# Nanobody variants against a prophage antirepressor-like protein

The surface in question belongs to a prophage antirepressor-like protein from the Rhizobium/Agrobacterium group. Its helices and strands present aliphatic and aromatic side chains, bordered by loops rich in acidic residues.

Target sequence, possibly a single domain: MKLLATRTMTIDAHDEDVPVIRLRFVMKPDGSSYFLTSDVGKFLELNNTDTNDCLEILEHWGVPFVQETVTDRGKVIGPVGLITEPDYRKLAVRAADHRASL

Starting nanobody (VHH): QVQLQESGGGLVQAGGSLRLSCAASERLSGIYTMGWFRQAPGREREFLAQINFVRRRTYYAESVKDRTTISRDNAKNTVYLEMNNLNADDTGIYFCAAVLLLSLSASGLYEYWGQGTQVTVSS

Folding the sequences together gives this model.
């Protein structure tokens, strides 16, 4: 059974038009953590798909991810993309470099 | 982590302008958002302006948006706050703050703060 600890990140912009951004993660019993790729893709504004998920970009850039079924507060949620915290940092750097090169 | 250093404060005449700088110890490309806040003695810290480097947008508090501009210079890793038509209510300590792309915390709030720079508006 996989545990999901959900944390919400709110960027305080003081503007009603700025959406609240949620960044969820999974905390394993050994203390390791993973972010949901769908939330990360939205946070980094990675160009792409109707799904607002960055899996194709992750594959293109060679950033490792896994797909897992996770449980949130006893409720099973379907397969979700997960990346480690170190791989999130690699992705964030690549996304920033990509934006700078446009 | 990042270090932020404000500069450009001091004494300003009413009706005058200020231009504050916030130099970051890291490239701005590693930062998600930088914001400017101010605090008068005995009051809560007040949001003034924010620049989001990923969304490429700027945001202003309604009370100051007509006289305030936030801008950046990527080569200097610096963000600026310009405010015109100053009055006594603008007196306070001005802070810059940042949310990093590379060191996200679970809080989602501004985690990194400068030490602040004093602005005093005389009549």
């Amino acid at each position: 059974m996989k545990l999901l600890a959900t944390r919400t990140m709110t960027i305080d912009a003081h503007d009603e038009d700025v959406p609240v951004i949620r960044l969820r993660f999974v905390m394993k019993p050994d203390g390791s953590s993973y972010f949901l790729t769908s939330d990360v893709g939205k946070f980094l504004e990675l160009n792409n798909t109707d799904t607002n998920d960055c899996l194709e970009i992750l594959e293109h850039w060679g950033v490792p991810f896994v797909q897992e079924t996770v449980t949130d507060r006893g409720k099973v949620i379907g397969p979700v993309g997960l990346i480690t915290e170190p791989d999130y940092r690699k992705l964030a750097v690549r996304a920033a470099d990509h934006r700078a090169s446009l | 982590q990042v270090q932020l250093q404000e500069s450009g404060g001091g004494l300003v005449q009413a009706g005058g302008s200020l231009r504050l700088s916030c130099a970051a110890s890291e490239r701005l490309s590693g930062i998600y958002t930088m914001g400017w806040f101010r605090q008068a003695p005995g009051r809560e810290r007040e949001f003034l302006a924010q620049i989001n480097f990923v969304r490429r947008r700027t945001y202003y508090a309604e009370s100051v948006k007509d006289r305030t501009t936030i801008s950046r210079d990527n080569a200097k890793n610096t963000v600026y706050l310009e405010m015109n038509n100053l009055n006594a209510d603008d007196t306070g300590i001005y802070f810059c703050a940042a949310v990093l792309l590379l060191s996200l915390s679970a809080s989602g709030l501004y985690e990194y703060w400068g030490q602040g720079t004093q602005v005093t508006v005389s009549s």

All structures and outcomes here are computed predictions rather than measurements. Numbering is sequential along each chain, with no antibody scheme, and residues are the binder's unless marked as the target's. Each variant is made from and compared with the baseline, the best design so far.

## 1. R56F/Y59R

Predicted binding after R56F/Y59R: reduced, tentatively. In CDR2, a positive charge and an aromatic ring effectively trade places. Neither the start nor the variant can be placed reliably on the target, so contacts offer no explanation.

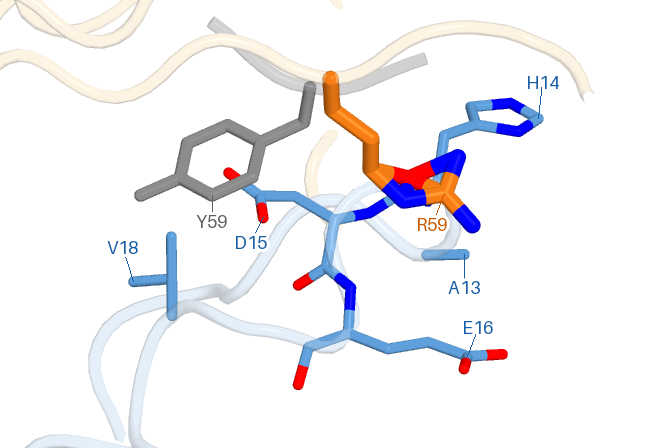
Y59R near target A13, H14, D15, E16 and V18, with the old side chain gray, the new one orange and target residues blue. Only one of the repeated predictions is pictured each time, with dashes for its possible hydrogen bonds; the discussion ignores those that don't recur across predictions.

## 2. L101I/G108S

With L101I/G108S, the binder is expected to bind less avidly. In CDR3, a side-chain branch moves closer to the backbone and a flexible glycine becomes serine. The pose remains uncertain, as does the cause.

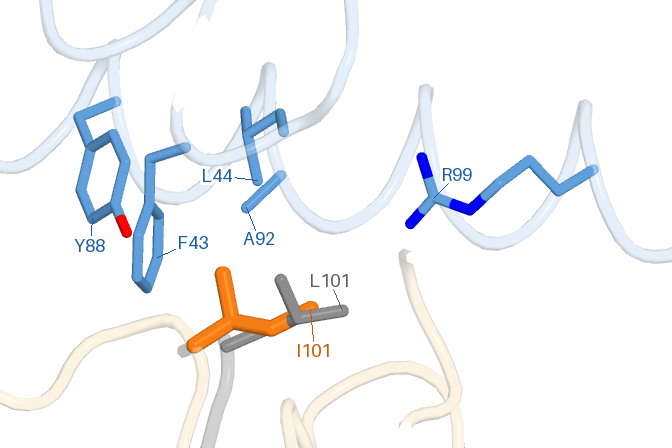
L101I near target F43, L44, Y88, A92 and R99.

## 3. Y32L/M34V

The short version for Y32L/M34V: worse predicted binding. CDR1 gives up an aromatic ring and a flexible methionine for smaller aliphatic groups. There is no dependable interface to interpret.

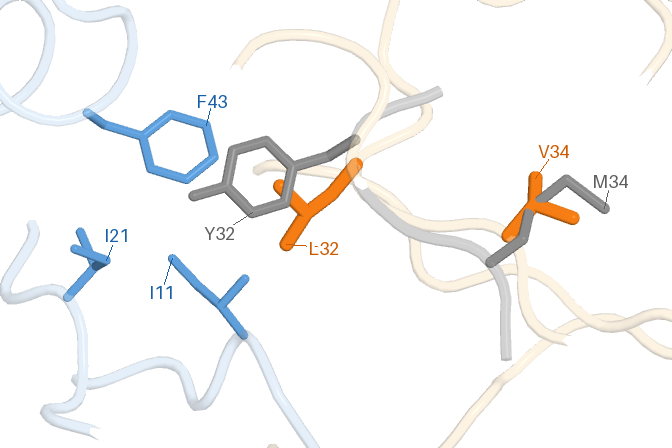
Y32L/M34V near target I11, I21 and F43.

## 4. T33S/R55G

Modelled binding after T33S/R55G: reduced. CDR1 loses a methyl group and CDR2 an entire charged side chain. The binder still finds no convincing position on the target.

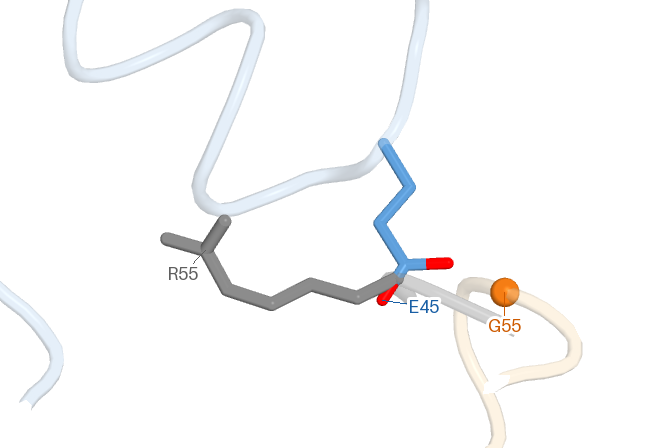
R55G near target E45, with the old binder laid onto the new pose.

## 5. Y32N/T33R

With Y32N/T33R, the prediction is a weaker hold on the target. CDR1 becomes more polar and gains a positive charge, but its contacts remain unresolved. The starting sequence is still the baseline.

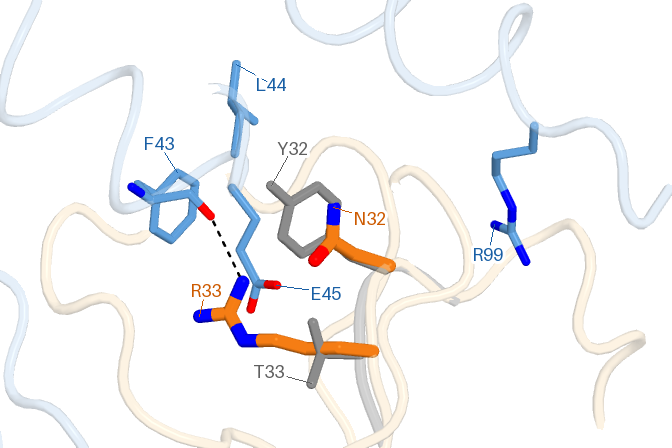
Y32N/T33R near target F43, L44, E45 and R99, with the old binder laid onto the new pose.

## 6. R55K/Y59P

In short, R55K/Y59P gives better predicted binding. A credible pose appears, with CDR2 against the acidic loops. K55 forms a salt bridge with target E45, lies against target V18 and hydrogen-bonds to the backbone of target F43. P59 rests on target H14 and D15.

Lysine suits this acidic edge, though arginine carries the same charge, and proline may help by restricting the backbone. Neither mutation is tested alone, and both enter the baseline.

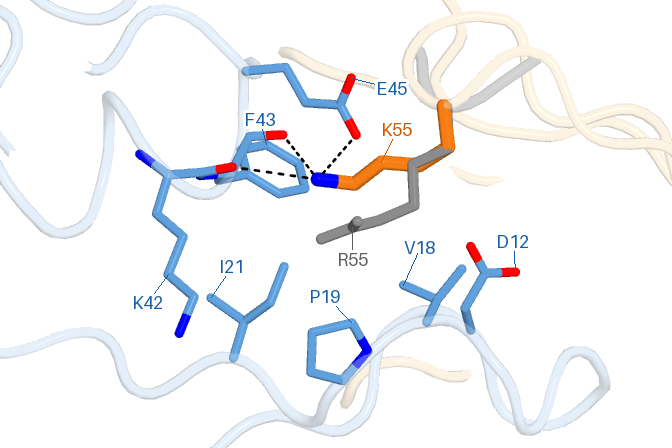
R55K among target D12, V18, I21, F43 and E45.

## 7. N52Y/K55R

Computed binding after N52Y/K55R: reduced. In the baseline's CDR2, N52 hydrogen-bonds to target D12 and K55 pairs with target E45, whereas the variant has no trustworthy pose. Tyrosine may be too bulky for the asparagine's place, but its effect cannot be separated from the arginine's. Neither is kept.

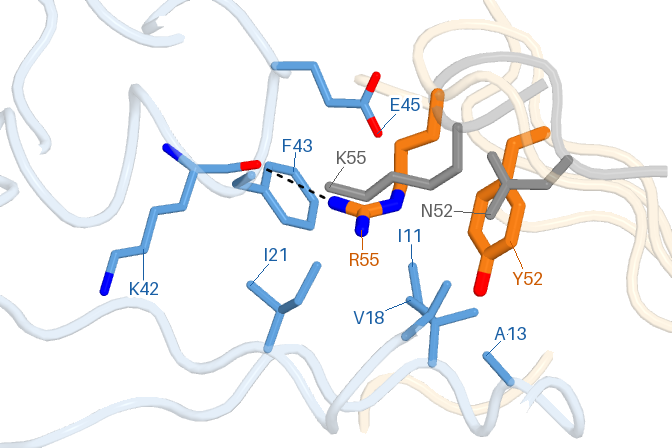
N52Y/K55R near target I11, A13, V18, F43 and E45.

## 8. V54F/Y110T

With V54F/Y110T, the binder is predicted to bind far more avidly. In CDR2, V54 meets only target L44, while F54 also reaches target A95, A96 and R99, with a hydrogen bond from its backbone to that arginine. In CDR3, Y110 only grazes target H14, and T110 has no lasting partner.

The binder shifts. T33 and F37 settle on target I11, and Y32 hydrogen-bonds to the backbone of target F43. Meanwhile R27, S29 and Q50 lose their respective links to target D97, A96 and D12. Broader hydrophobic burial may explain the gain, though either mutation could drive the shift. Both join the baseline.

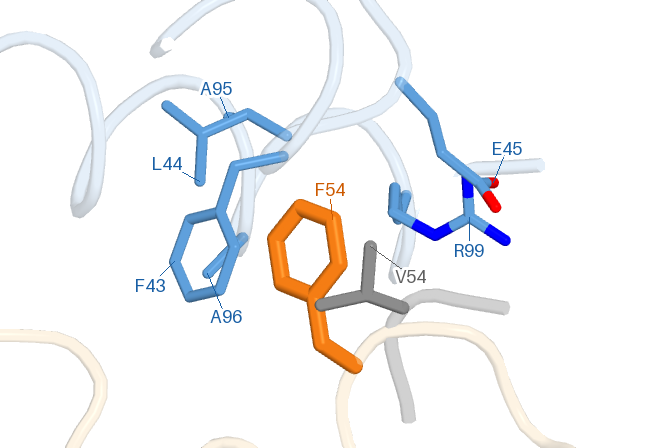
V54F near target F43, L44, E45, A95, A96 and R99.

## 9. F54V/K55R/E111Y

The short version for F54V/K55R/E111Y: better modelled binding. The restored V54 gives up the ring's longer reach and touches target L44 and E45. R55 lies against target V18 and E45, without the salt bridge from K55 to target D15. In CDR3, E111 runs along target M9, T10 and I11, hydrogen-bonding to the backbone there, whereas Y111 only brushes target D12 and H14.

The pose moves again. R27 regains its salt bridge with target D97, the S29 backbone bonds to target R99, and Y32 meets target I21, while T33 and F37 leave target I11. These exchanges do not clearly explain the gain, though removing a negative charge near an acidic loop may help. This variant becomes the baseline.

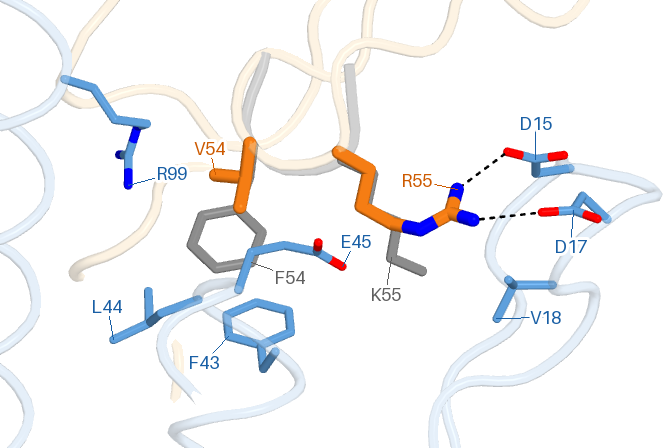
F54V/K55R near target D15, V18, L44, E45 and R99, with the old binder laid onto the new pose.

## 10. Y32G/G108K

Predicted binding after Y32G/G108K: sharply reduced. The Y32 ring in CDR1 covers target I21 and F43, and glycine leaves nothing in its place. In CDR3, G108 skims target M9, while K108 finds no stable partner. The binder shifts, and S29 loses its bond to target R99. Lost aromatic packing is a plausible cause, as is a charge near a nonpolar patch. The baseline stands.

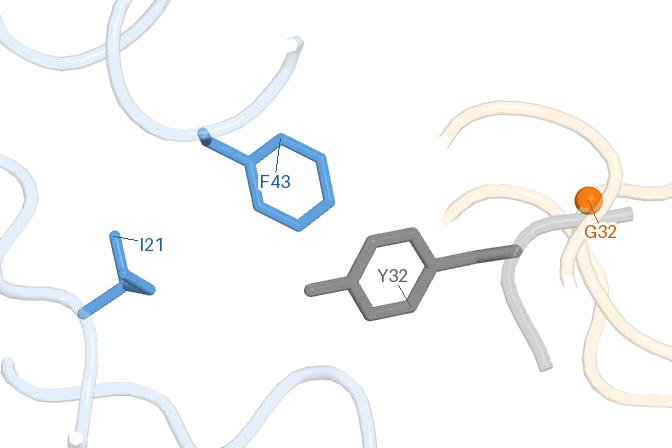
Y32G beside target I21 and F43.

## 11. Q50M/L109W

With Q50M/L109W, the binder is expected to bind much less avidly. In the baseline, Q50 of CDR2 hydrogen-bonds to the backbone of target A13, and L109 of CDR3 sits on target I11. The variant cannot be placed with confidence. Methionine lacks glutamine's amide and tryptophan may crowd the leucine's space, so either could be responsible. Both are dropped.

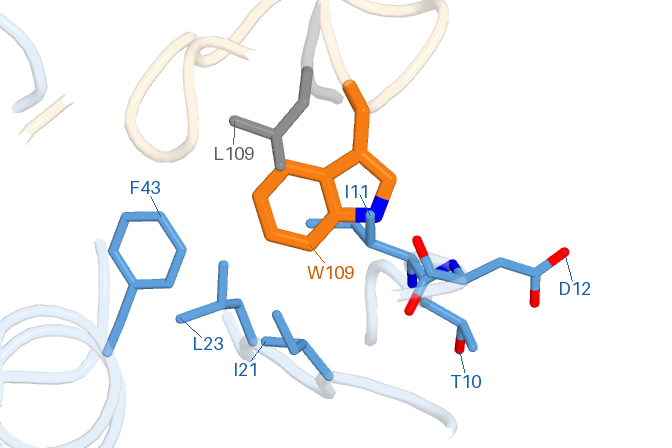
L109W near target I11, I21, L23 and F43, with the variant laid onto the earlier design's pose.

## 12. P59H/L104E

In brief, P59H/L104E gives far worse computed binding. The pose becomes unreliable. In the baseline, P59 touches target H14 and D15, and L104 of CDR3 nestles among target M9, L23, F35, F43 and Y88. Burying glutamate in that hydrophobic pocket would probably be costly, although losing the proline may also matter. Neither mutation carries forward.

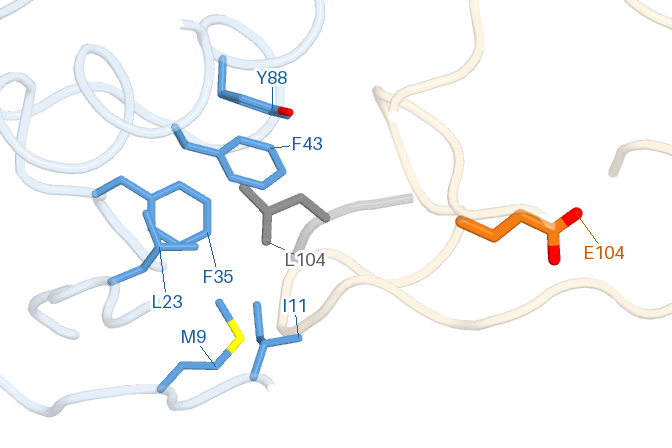
L104E among target M9, L23, F35, F43 and Y88, with the variant laid onto the earlier design's pose.

## 13. A106W/S107L

Modelled binding after A106W/S107L: reduced. In CDR3, A106 touches target F25 and bonds through its backbone to target E85. W106 keeps these contacts and adds packing against target M27 and S33, plus a backbone hydrogen bond to target R7. L107 loses the serine's faint contact with target M9.

The contacts do not explain the decline, though an unpartnered leucine might contribute. The baseline is unchanged.

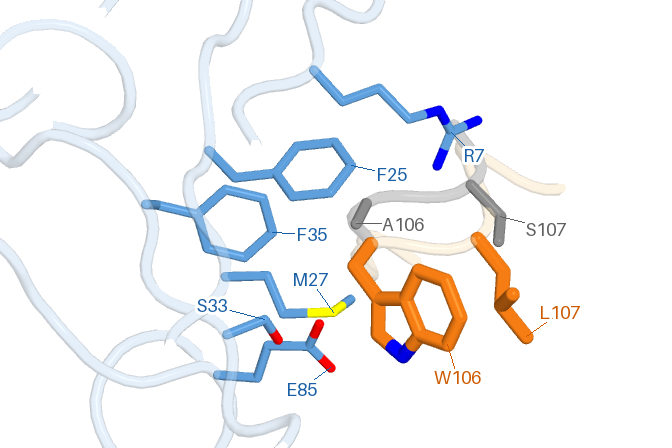
A106W/S107L near target R7, F25, M27, S33, F35 and E85.

## 14. V99I

With V99I, the binder is predicted to bind more avidly. V99 in CDR3 has no consistent target contact, but isoleucine, one carbon larger, reaches target I11. Elsewhere V54 gains contact with target R99 and L109 with target F43, while S29 loses its bond to target R99. The extra carbon probably fills a small hydrophobic gap. V99I joins the baseline.

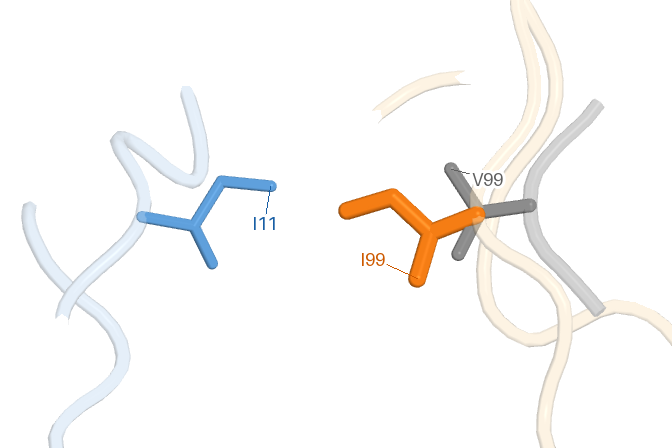
V99I beside target I11.

## 15. F53I/L101Y/S105N

The short version for F53I/L101Y/S105N: much worse predicted binding. In CDR2, F53 grazes target R99, whereas I53 lies on target A96. In CDR3, Y101 keeps the leucine's contact with target F43 and adds target I11, but loses the backbone hydrogen bond to target Y88. N105 loses the serine's light contacts with target M9, F35 and E85.

The pose shifts, taking Y32 off target I21 and F43. The larger CDR3 side chains may displace the binder, but no mutation is isolated. None is kept.

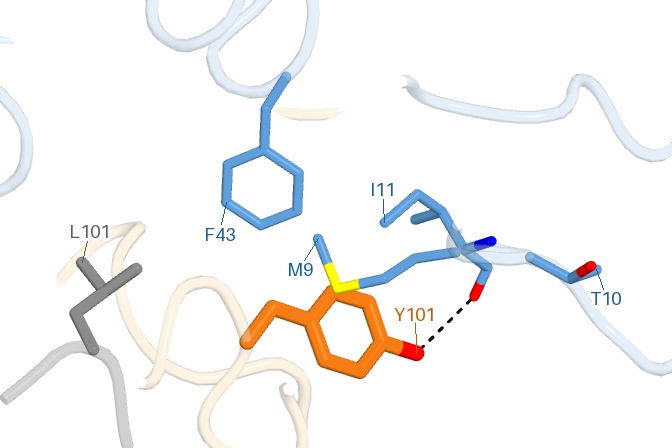
L101Y near target M9, T10, I11 and F43, with the old binder laid onto the new pose.

## 16. L109F/Y111N

Computed binding after L109F/Y111N: greatly reduced. In CDR3, L109 spans target I11 and F43, while F109 meets target M9 instead. In the current baseline, Y111 lies against target I11 and H14 and hydrogen-bonds to the backbone of target D12, and N111 keeps none of this. The binder moves, and R57 loses its packing against target D17. Uncovering target I11 may account for the loss. The baseline stays.

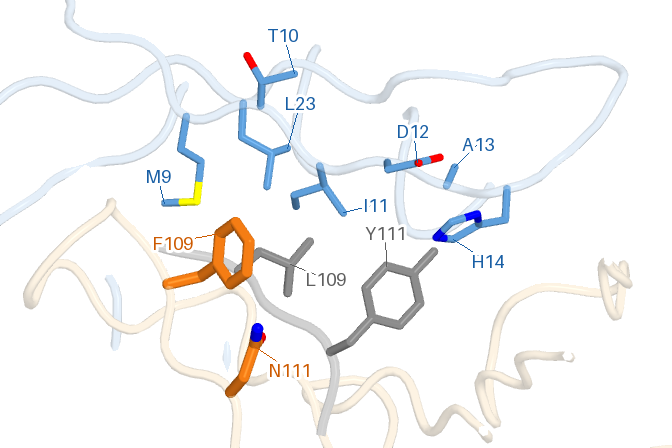
L109F/Y111N near target M9, I11, D12, H14 and L23.

## 17. L102Y

With L102Y, the binder is expected to bind about as before. L102 in CDR3 rests on target R89 and V93, and tyrosine rests on target A92 and V93, while V54 loses contact with target R99. This helical surface seems to accept either side chain. The baseline retains leucine.

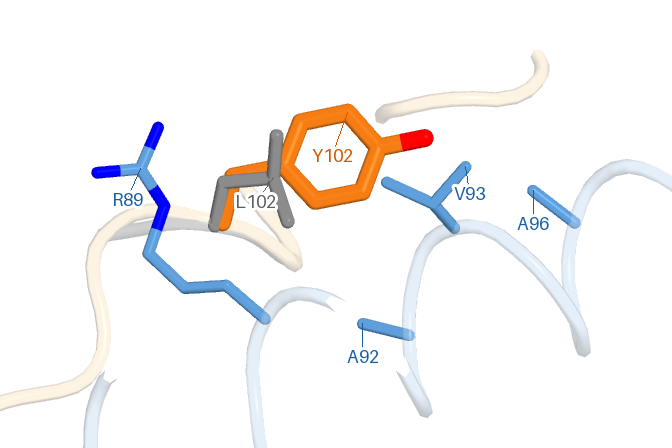
L102Y near target R89, A92, V93 and A96.

## The resulting design and what the target wants

The best design is variant 14, which differs from the start by Y59P/V99I/Y110T/E111Y. It has a confidently modelled interface and far better predicted binding than the start.

Final sequence: QVQLQESGGGLVQAGGSLRLSCAASERLSGIYTMGWFRQAPGREREFLAQINFVRRRTPYAESVKDRTTISRDNAKNTVYLEMNNLNADDTGIYFCAAILLLSLSASGLTYYWGQGTQVTVSS

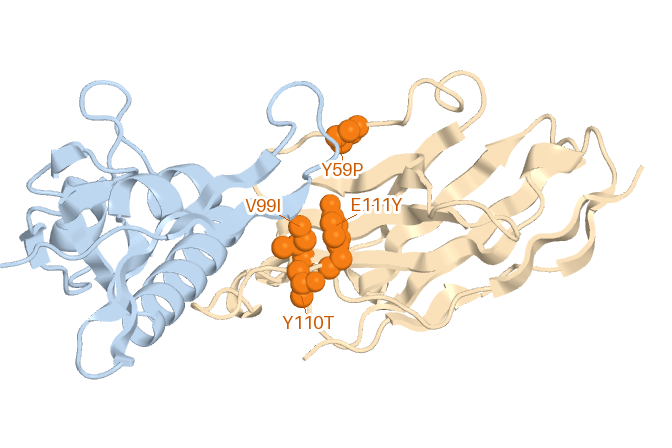
The whole final complex, with the target pale blue, the binder pale orange and side chains that differ from the start as orange spheres.

The predictions favor a hydrophobic CDR3 with closely fitted side chains. L104 occupies the pocket of target M9, L23, F35 and Y88. Aliphatic I99, L101 and L109, together with aromatic Y32 and Y111, cover the patch around target I11 and F43. Small A106 suffices beside target F25, and position 102 accepts leucine or tyrosine.

Along the target's loops, the favored design is more polar. R55 and R57 form salt bridges across target D15, D17 and E45, and the Q50 amide bonds to the backbone of target A13 and H14. Compact V54 and P59 lie against target L44 and D15 respectively, while framework F37 and F47 meet target H14.

The predictions argue against charge at 104, removing the rings at 32 and 111, and extra bulk at 52, 101, 106 or 109, although each warning comes from combined mutations. They favor preserving the existing packing and extending it modestly, as V99I does, since added contacts alone do not ensure better predicted binding.